Client: My target is a BTB domain-containing protein from Meloidogyne: MLEGGILTDLDIKVDKKVIKAHRFILAKNSKVFYSMFQKDNLTELVMENNMTGETNINEIIIPNFTSKCVQAMLEFFYTGDINQIILENNVDELFVIAHKYQVAQLIYKCEVFMSTLIIGNICKKCQNMHVNS

The starting design is a 93-residue minibinder: MDKEEEKEIEEFGEALEKELSKLIKRLSKLSDVLGKESFLESVLKVSANLLSKPVLHMAYEKPEVAEKLLKKAEKIVEKLFKKFAKEEEKEEK

Computed backbone of the complex, before any changes:
Amino acid sequence: MLEGGILTDLDIKVDKKVIKAHRFILAKNSKVFYSMFQKDNLTELVMENNMTGETNINEIIIPNFTSKCVQAMLEFFYTGDINQIILENNVDELFVIAHKYQVAQLIYKCEVFMSTLIIGNICKKCQNMHVNS
Amino acid sequence: MDKEEEKEIEEFGEALEKELSKLIKRLSKLSDVLGKESFLESVLKVSANLLSKPVLHMAYEKPEVAEKLLKKAEKIVEKLFKKFAKEEEKEEK
Repeated sequence: MLEGGILTDLDIKVDKKVIKAHRFILAKNSKVFYSMFQKDNLTELVMENNMTGETNINEIIIPNFTSKCVQAMLEFFYTGDINQIILENNVDELFVIAHKYQVAQLIYKCEVFMSTLIIGNICKKCQNMHVNS
Repeated sequence: MDKEEEKEIEEFGEALEKELSKLIKRLSKLSDVLGKESFLESVLKVSANLLSKPVLHMAYEKPEVAEKLLKKAEKIVEKLFKKFAKEEEKEEK
């Protein structure tokens, strides 16, 4: 699967690392990646004008995100879930990458977690209001 | 009569404004990825999710308090939305 690299057809370059993945899995989970793989000659991730000139895209570059964040988004694509510790420690970056690639379910998980933290802080301040009763 | 409840609503408003301001500031440098409208809309959705469950519980028991909480939260979200919209406009000028 993702970790085993079985029958992968895509190299993702991020933060000086290469992560092998499957184009179908990315396209299934993101309209941005879906559109990217359908427009070979104008794929936005060939933005540095790859020197090969080939229309086949087997490599993409994800700039401005940590490899940890990209790996977490990919794990979400493959499993439908995200490690809670990774979510809690990286929610701001995950929120942005999920928005950039239009990963609606990951956006939602980030929003729920942020809401839970904010409510927790507010409830400690406002316990006399019986907000939970 | 309900001075204690009014005080708690004000404290809720102050805490909510502080927490949402922190969130918006942490994420504001990333707004150029999302577009300003989409970013602020997501913040509004987070705010609505925050309030839906406790407000519904309170509205069953104390509908006037629940209404005041909701109106207070709506004013705070509107205030923050306008504040960050003005700051973006000011920088571009």

Where do they meet?

Consultant: The binder's first two helices lie against a mostly helical site, where the target's hydrophobic Phe95, Val96, Met114, Ile118 and Ile122 sit among charged residues such as Asp92 and Glu111. Every residue we name from Asp92 upward is the target's, and lower numbers are the binder's. All structures and binding changes here are computed predictions, not measurements.

Client: What about A15S with L20Y? In helix 1, Ala15 rests on the target's Ile122, and Leu20 grazes Ile118.

Consultant: The pair is predicted to diminish binding, and the binder can no longer be placed with confidence. A polar serine or bulky tyrosine may suit these isoleucines poorly, but either replacement could be responsible.

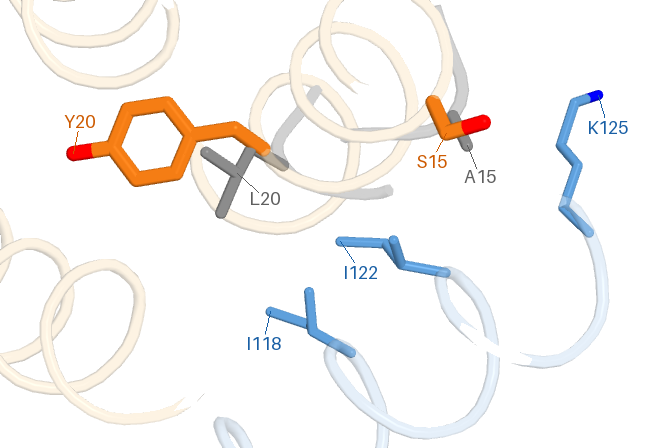
A15S and L20Y near target Ile118, Ile122 and Lys125, with old side chains gray, new ones orange and target residues blue. These views use one predicted model apiece and draw its polar contacts as dashes; the text goes by what most predictions agree on, which may be fewer bonds.

Client: Back on the starting design, what do K18E and N49L do? Neither Lys18 in helix 1 nor Asn49 in helix 2 touches the target consistently.

Consultant: Together they are predicted to boost binding, giving the best design so far. Glu18 forms a salt bridge with the target's Lys125, and Leu49 lies against Glu111. The binder also shifts, so its Glu19 pairs with Lys125 and its Ser42 hydrogen-bonds to Glu111. Both charge pairing and added packing may contribute.

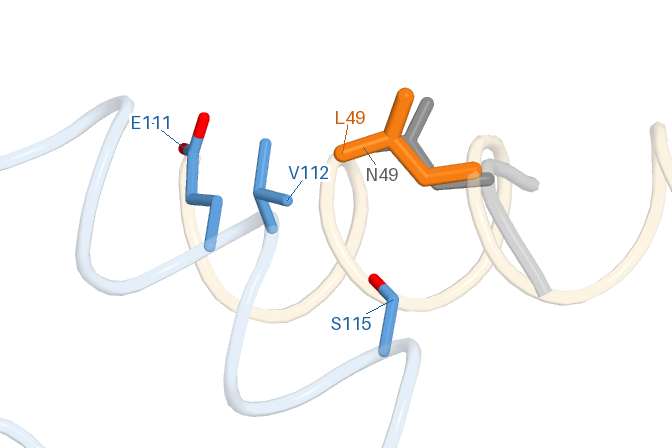
N49L beside target Glu111, Val112 and Ser115.

Client: Keeping those, what about L30E? Leu30, in helix 1, sits against the target's Val96.

Consultant: That replacement is predicted to diminish binding, with no reliable placement of the binder. Valine offers a carboxylate no partner, so burying a charge there is probably costly. Leucine stays.

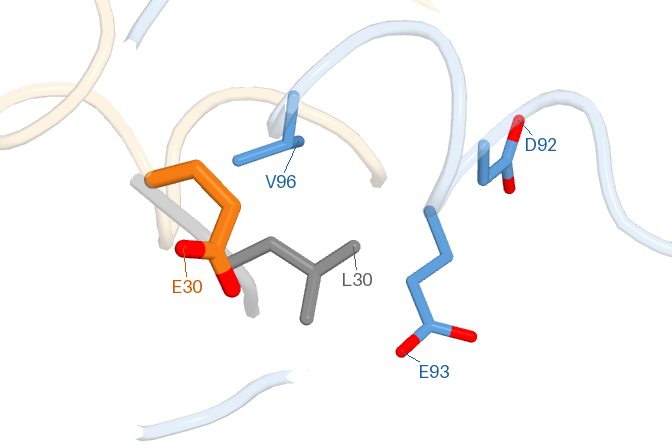
L30E near target Asp92, Glu93 and Val96.

Client: And V46I? Val46, in helix 2, meets the target's Glu111, Met114 and Ser115.

Consultant: A boost in binding is predicted, so Ile46 is carried forward. It keeps the same partners, and its extra carbon may fill the space better. In helix 1, Glu8 now reaches the target's Asn128, and Phe12 reaches Met129.

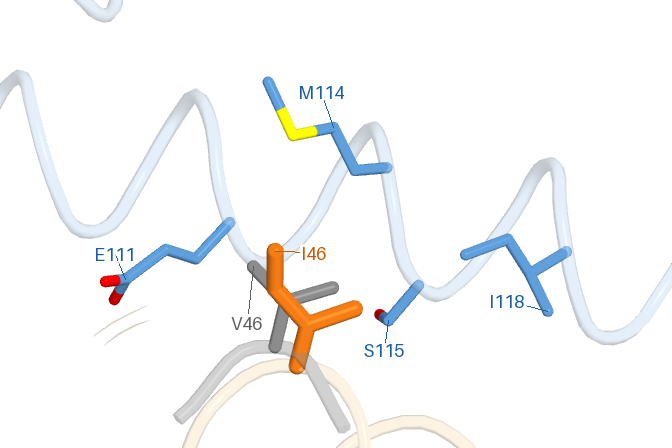
V46I among target Glu111, Met114, Ser115 and Ile118.

Client: What about E19A with R26E in helix 1? Glu19 touches the target's Ile118 and Ile122, hydrogen-bonds to Asn121 and pairs with Lys125. Arg26 forms a salt bridge with Asp92.

Consultant: This design is predicted to diminish binding sharply and is dropped. No dependable arrangement emerges. Alanine cannot make Glu19's polar bonds, and Glu26 would probably repel Asp92, though their effects cannot be separated.

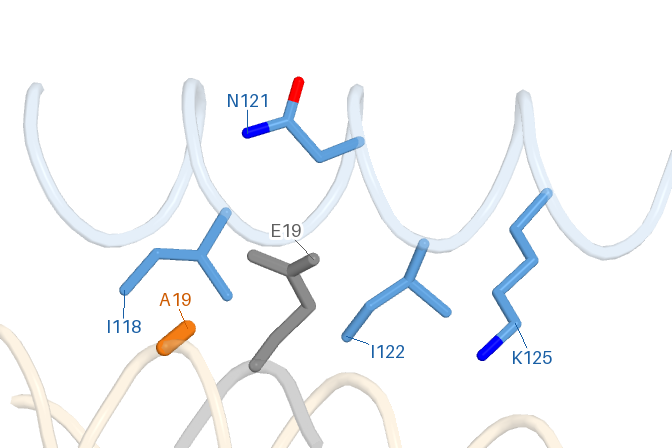
E19A near target Ile118, Asn121, Ile122 and Lys125.

Client: Leu50, in helix 2, contacts the target's Ser115, Ile118 and Ile119. How does L50M fare?

Consultant: It is predicted to diminish binding and is set aside. Methionine keeps Ser115 and Ile118 but misses Ile119. Its longer, more flexible chain may fit awkwardly here.

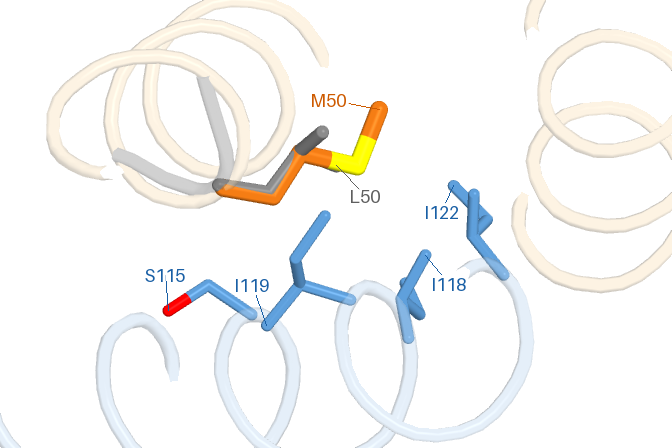
L50M beside target Ser115, Ile118 and Ile119.

Client: And P54L, further along that helix, where proline touches the target's Ile119 and Met129?

Consultant: Predicted binding is about the same, so proline stays. Leucine only brushes Met129 and Val131. The binder's Lys53 picks up Ile119 while some contacts elsewhere lapse, perhaps an even trade.

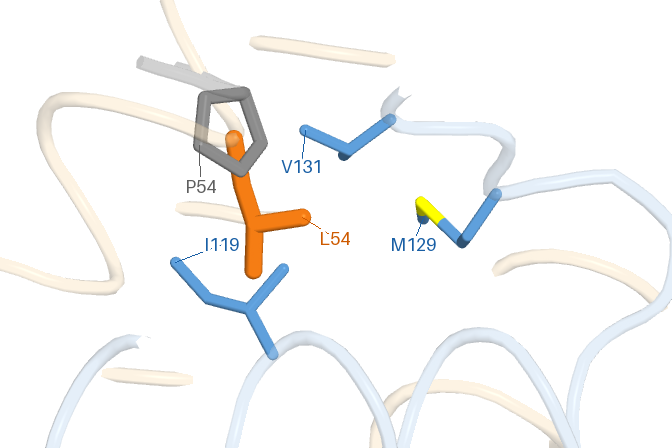
P54L near target Ile119, Met129 and Val131.

Client: What if L50A shortens the leucine lying on the target's Ser115, Ile118 and Ile119?

Consultant: Binding is predicted to hold steady, and the best design so far stands. Alanine retains Ser115 and Ile118 and gives up Ile119, just as methionine does. That suggests methionine's trouble lies in its fit more than in the lost contact.

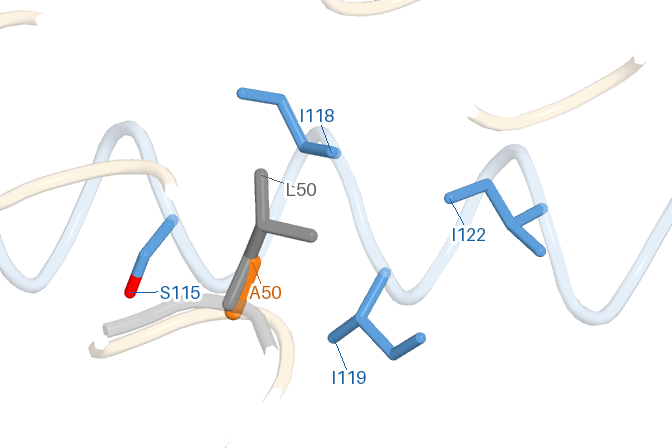
L50A beside target Ser115, Ile118 and Ile119.

Client: How about L34I? Leu34, in helix 1, leans on the target's Phe95 and His99.

Consultant: This replacement is predicted to boost binding and is kept. Isoleucine touches the same two residues, and the binder's Ser42 gains packing against Glu111. Branching nearer the backbone may suit the two rings, although the contacts alone do not settle why.

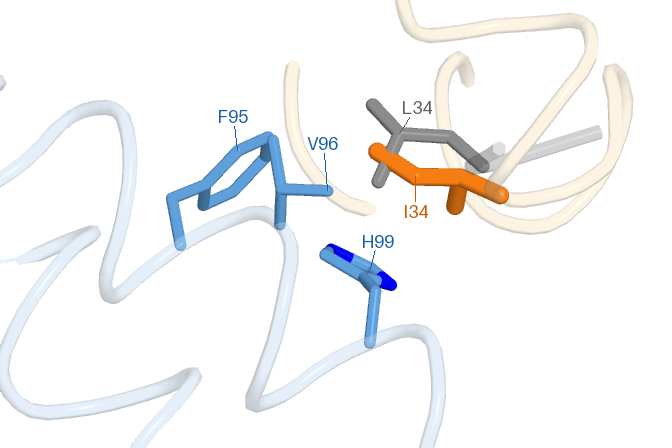
L34I against target Phe95, Val96 and His99.

Client: What happens with S38A and L49F in helix 2? Ser38 skims the target's His99, while Leu49 now lies across Tyr108, Glu111 and Val112.

Consultant: They are predicted to diminish binding greatly, so neither is kept. Ala38 still skims His99, and Phe49 adds Ser115 to leucine's partners, so the contacts do not explain the drop. The ring may be too bulky, or serine's hydroxyl may matter.

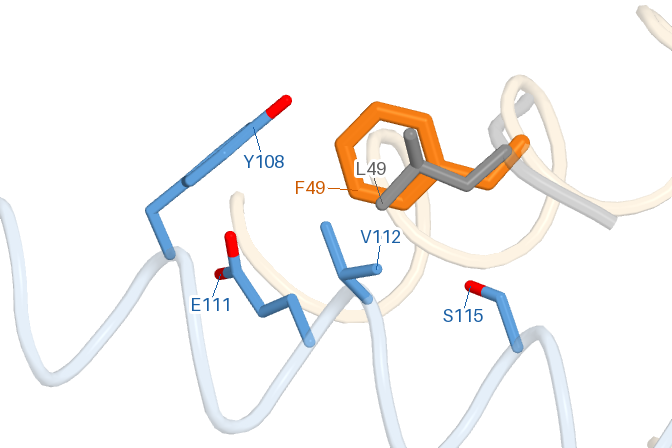
L49F near target Tyr108, Glu111, Val112 and Ser115.

Client: And K45R with L50A, also in helix 2? Lys45 rests on the target's Glu111, and Leu50 on Ser115 and Ile118.

Consultant: The combination is predicted to boost binding and becomes the best design so far. Arg45 adds a salt bridge to Glu111, while Ala50 keeps both neighbors. Since L50A alone is neutral in an earlier design, arginine's charge pairing is the likelier cause, though the two may cooperate.

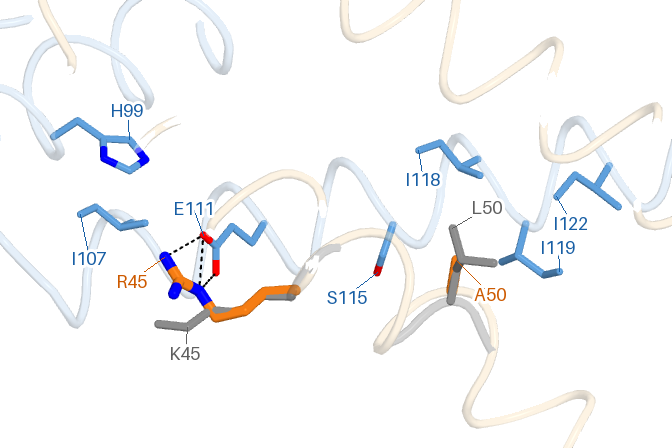
K45R and L50A with target Glu111, Ser115 and Ile118.

Client: What about E11M with K71E? Glu11, in helix 1, just reaches the target's Cys126. Lys71, in helix 3, has no lasting contact.

Consultant: The prediction is for little change in binding, and neither is adopted. Met11 settles against Cys126 and Met129, while Glu71 stays unengaged. Extra packing at this edge seems to add little.

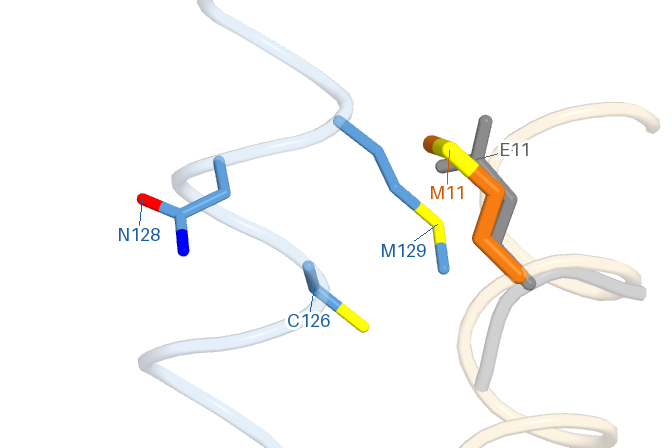
E11M near target Cys126, Asn128 and Met129.

Client: And S28A? Ser28, in helix 1, has no regular partner on the target.

Consultant: Predicted binding hardly moves, so serine remains. Alanine finds no partner either, which probably explains it.

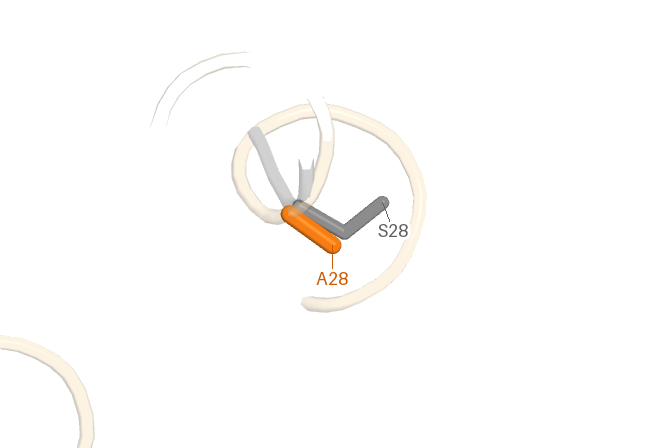
S28A, with no target residue close enough to draw.

Client: How do F12N and F39Y fare? Phe12, in helix 1, presses on the target's Ile122, and Phe39, in helix 2, lightly touches Phe95.

Consultant: Binding is predicted to diminish steeply, and the pair is discarded. Asn12 meets Cys126 instead of Ile122, and Tyr39 makes no consistent contact. Losing hydrophobic cover on Ile122 is a plausible cause, but tyrosine's added hydroxyl could also contribute.

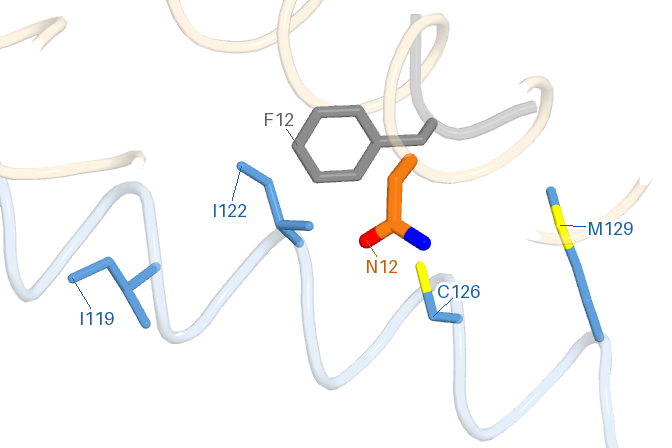
F12N near target Ile119, Ile122, Cys126 and Met129.

Client: What about E4D with L16H in helix 1? Glu4 has no stable contact, and Leu16 touches the target's Ile122.

Consultant: They are predicted to leave binding much as it is, and are not carried forward. Asp4 stays free, and His16 still meets Ile122, so its ring may substitute for leucine's packing.

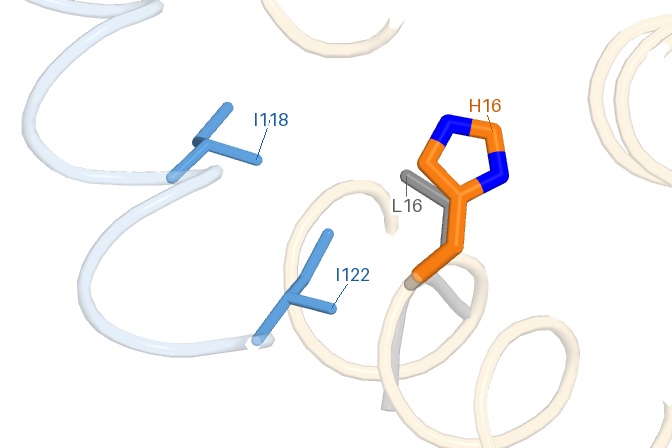
L16H beside target Ile118 and Ile122.

Client: And reversing that unengaged glutamate's charge with E4R?

Consultant: No real change in binding is predicted, so Glu4 stays. Arginine also lacks a steady partner, suggesting that charge matters little here.

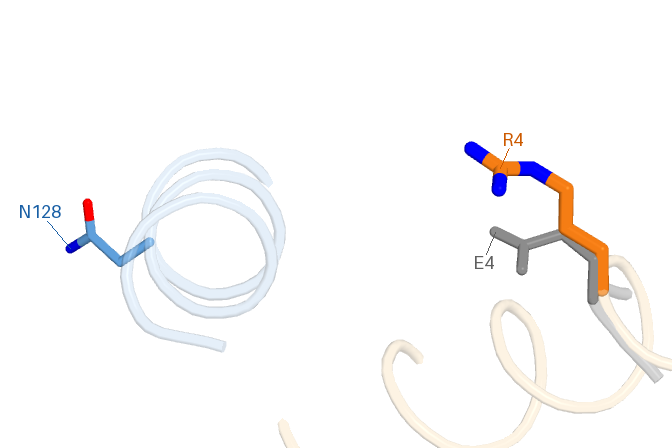
E4R with target Asn128.

Client: What does P54L do in the best design so far, where Pro54 touches only the target's Ile119?

Consultant: Once more, predicted binding is about level and proline stays. Leucine now reaches Ile119, Ile122 and Met129, but the binder's Leu27 loses Asp92 and its Ser42 packs less against Glu111. The gains and losses may cancel.

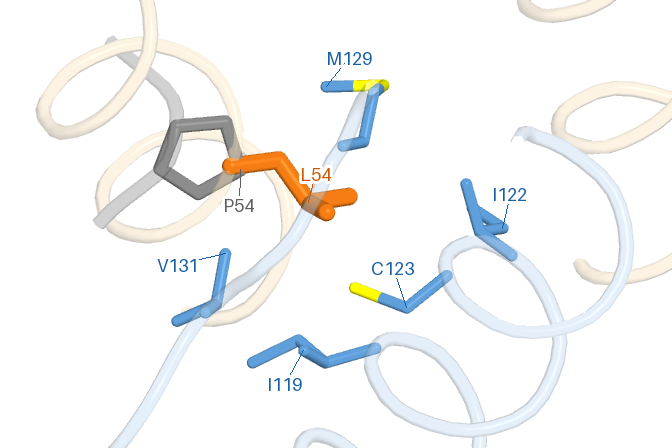
P54L among target Ile119, Ile122 and Met129.

Client: How about E19K? Glu19 lies on the target's Ile118, hydrogen-bonds to Asn121 and pairs with Lys125.

Consultant: The reversal is predicted to diminish binding and is dropped. Lys19 keeps only Ile118, and the binder's Glu18 also loses its bridge to Lys125. Repulsion between the lysines probably disrupts this polar network.

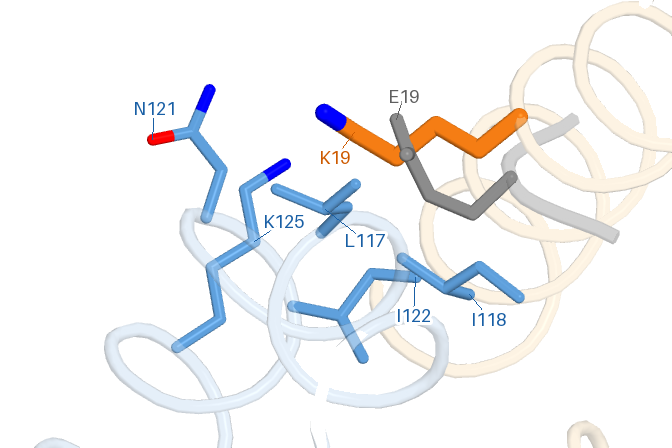
E19K near target Ile118, Asn121 and Lys125.

Client: And R26N with I34F in helix 1? Arg26 pairs with the target's Asp92, and Ile34 contacts Phe95, Val96 and His99.

Consultant: Diminished binding is predicted, so neither is kept. Asn26 makes a hydrogen bond to Asp92 in place of the salt bridge, while Phe34 keeps isoleucine's partners. Weaker charge attraction, crowding by the ring, or both could account for it.

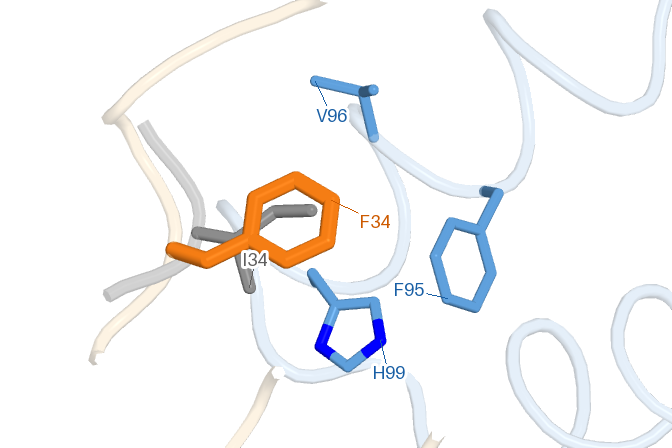
I34F against target Phe95, Val96 and His99.

Client: Which design is best overall?

Consultant: The one carrying K18E, L34I, K45R, V46I, N49L and L50A, which together are predicted to boost binding greatly over the start, with a confidently modelled interface: MDKEEEKEIEEFGEALEEELSKLIKRLSKLSDVIGKESFLESVLRISALALSKPVLHMAYEKPEVAEKLLKKAEKIVEKLFKKFAKEEEKEEK

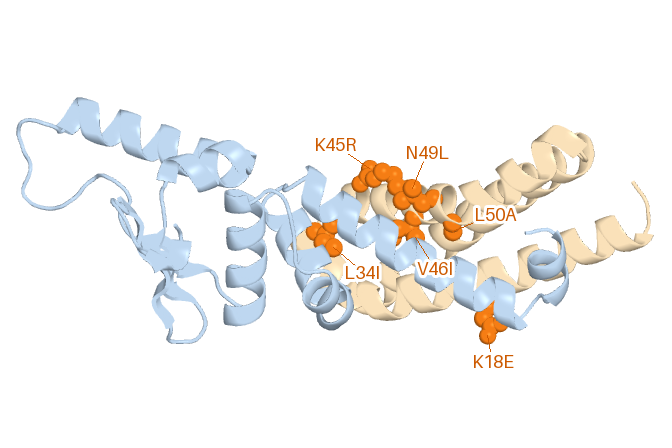
The final complex, with the target pale blue, the binder pale orange and side chains that differ from the start as orange spheres.

Client: So what does this target want from a binder?

Consultant: The predictions favor two helices that combine hydrophobic packing with matched charges. On helix 1, that means Phe12 and Ala15 against the target's Ile122, with leucine or histidine at 16, and aliphatic Leu27, Leu30 and Ile34 over the Phe95 and Val96 patch. They favor glutamates at 18 and 19 facing Lys125, and arginine at 26 facing Asp92.

On helix 2, they favor surrounding the target's Glu111 with hydrogen-bonding Ser42, positive Arg45 and aliphatic Ile46 and Leu49. Position 50 accepts leucine or alanine, and 4, 28 and 54 tolerate the replacements discussed.

They argue against glutamate at 30, lysine at 19 and methionine at 50. Aromatic rings at 34 or 49, asparagine at 12 and losing arginine at 26 also look risky, though that evidence comes from paired replacements. Throughout, shape and charge appear to matter more than simply touching more of the target.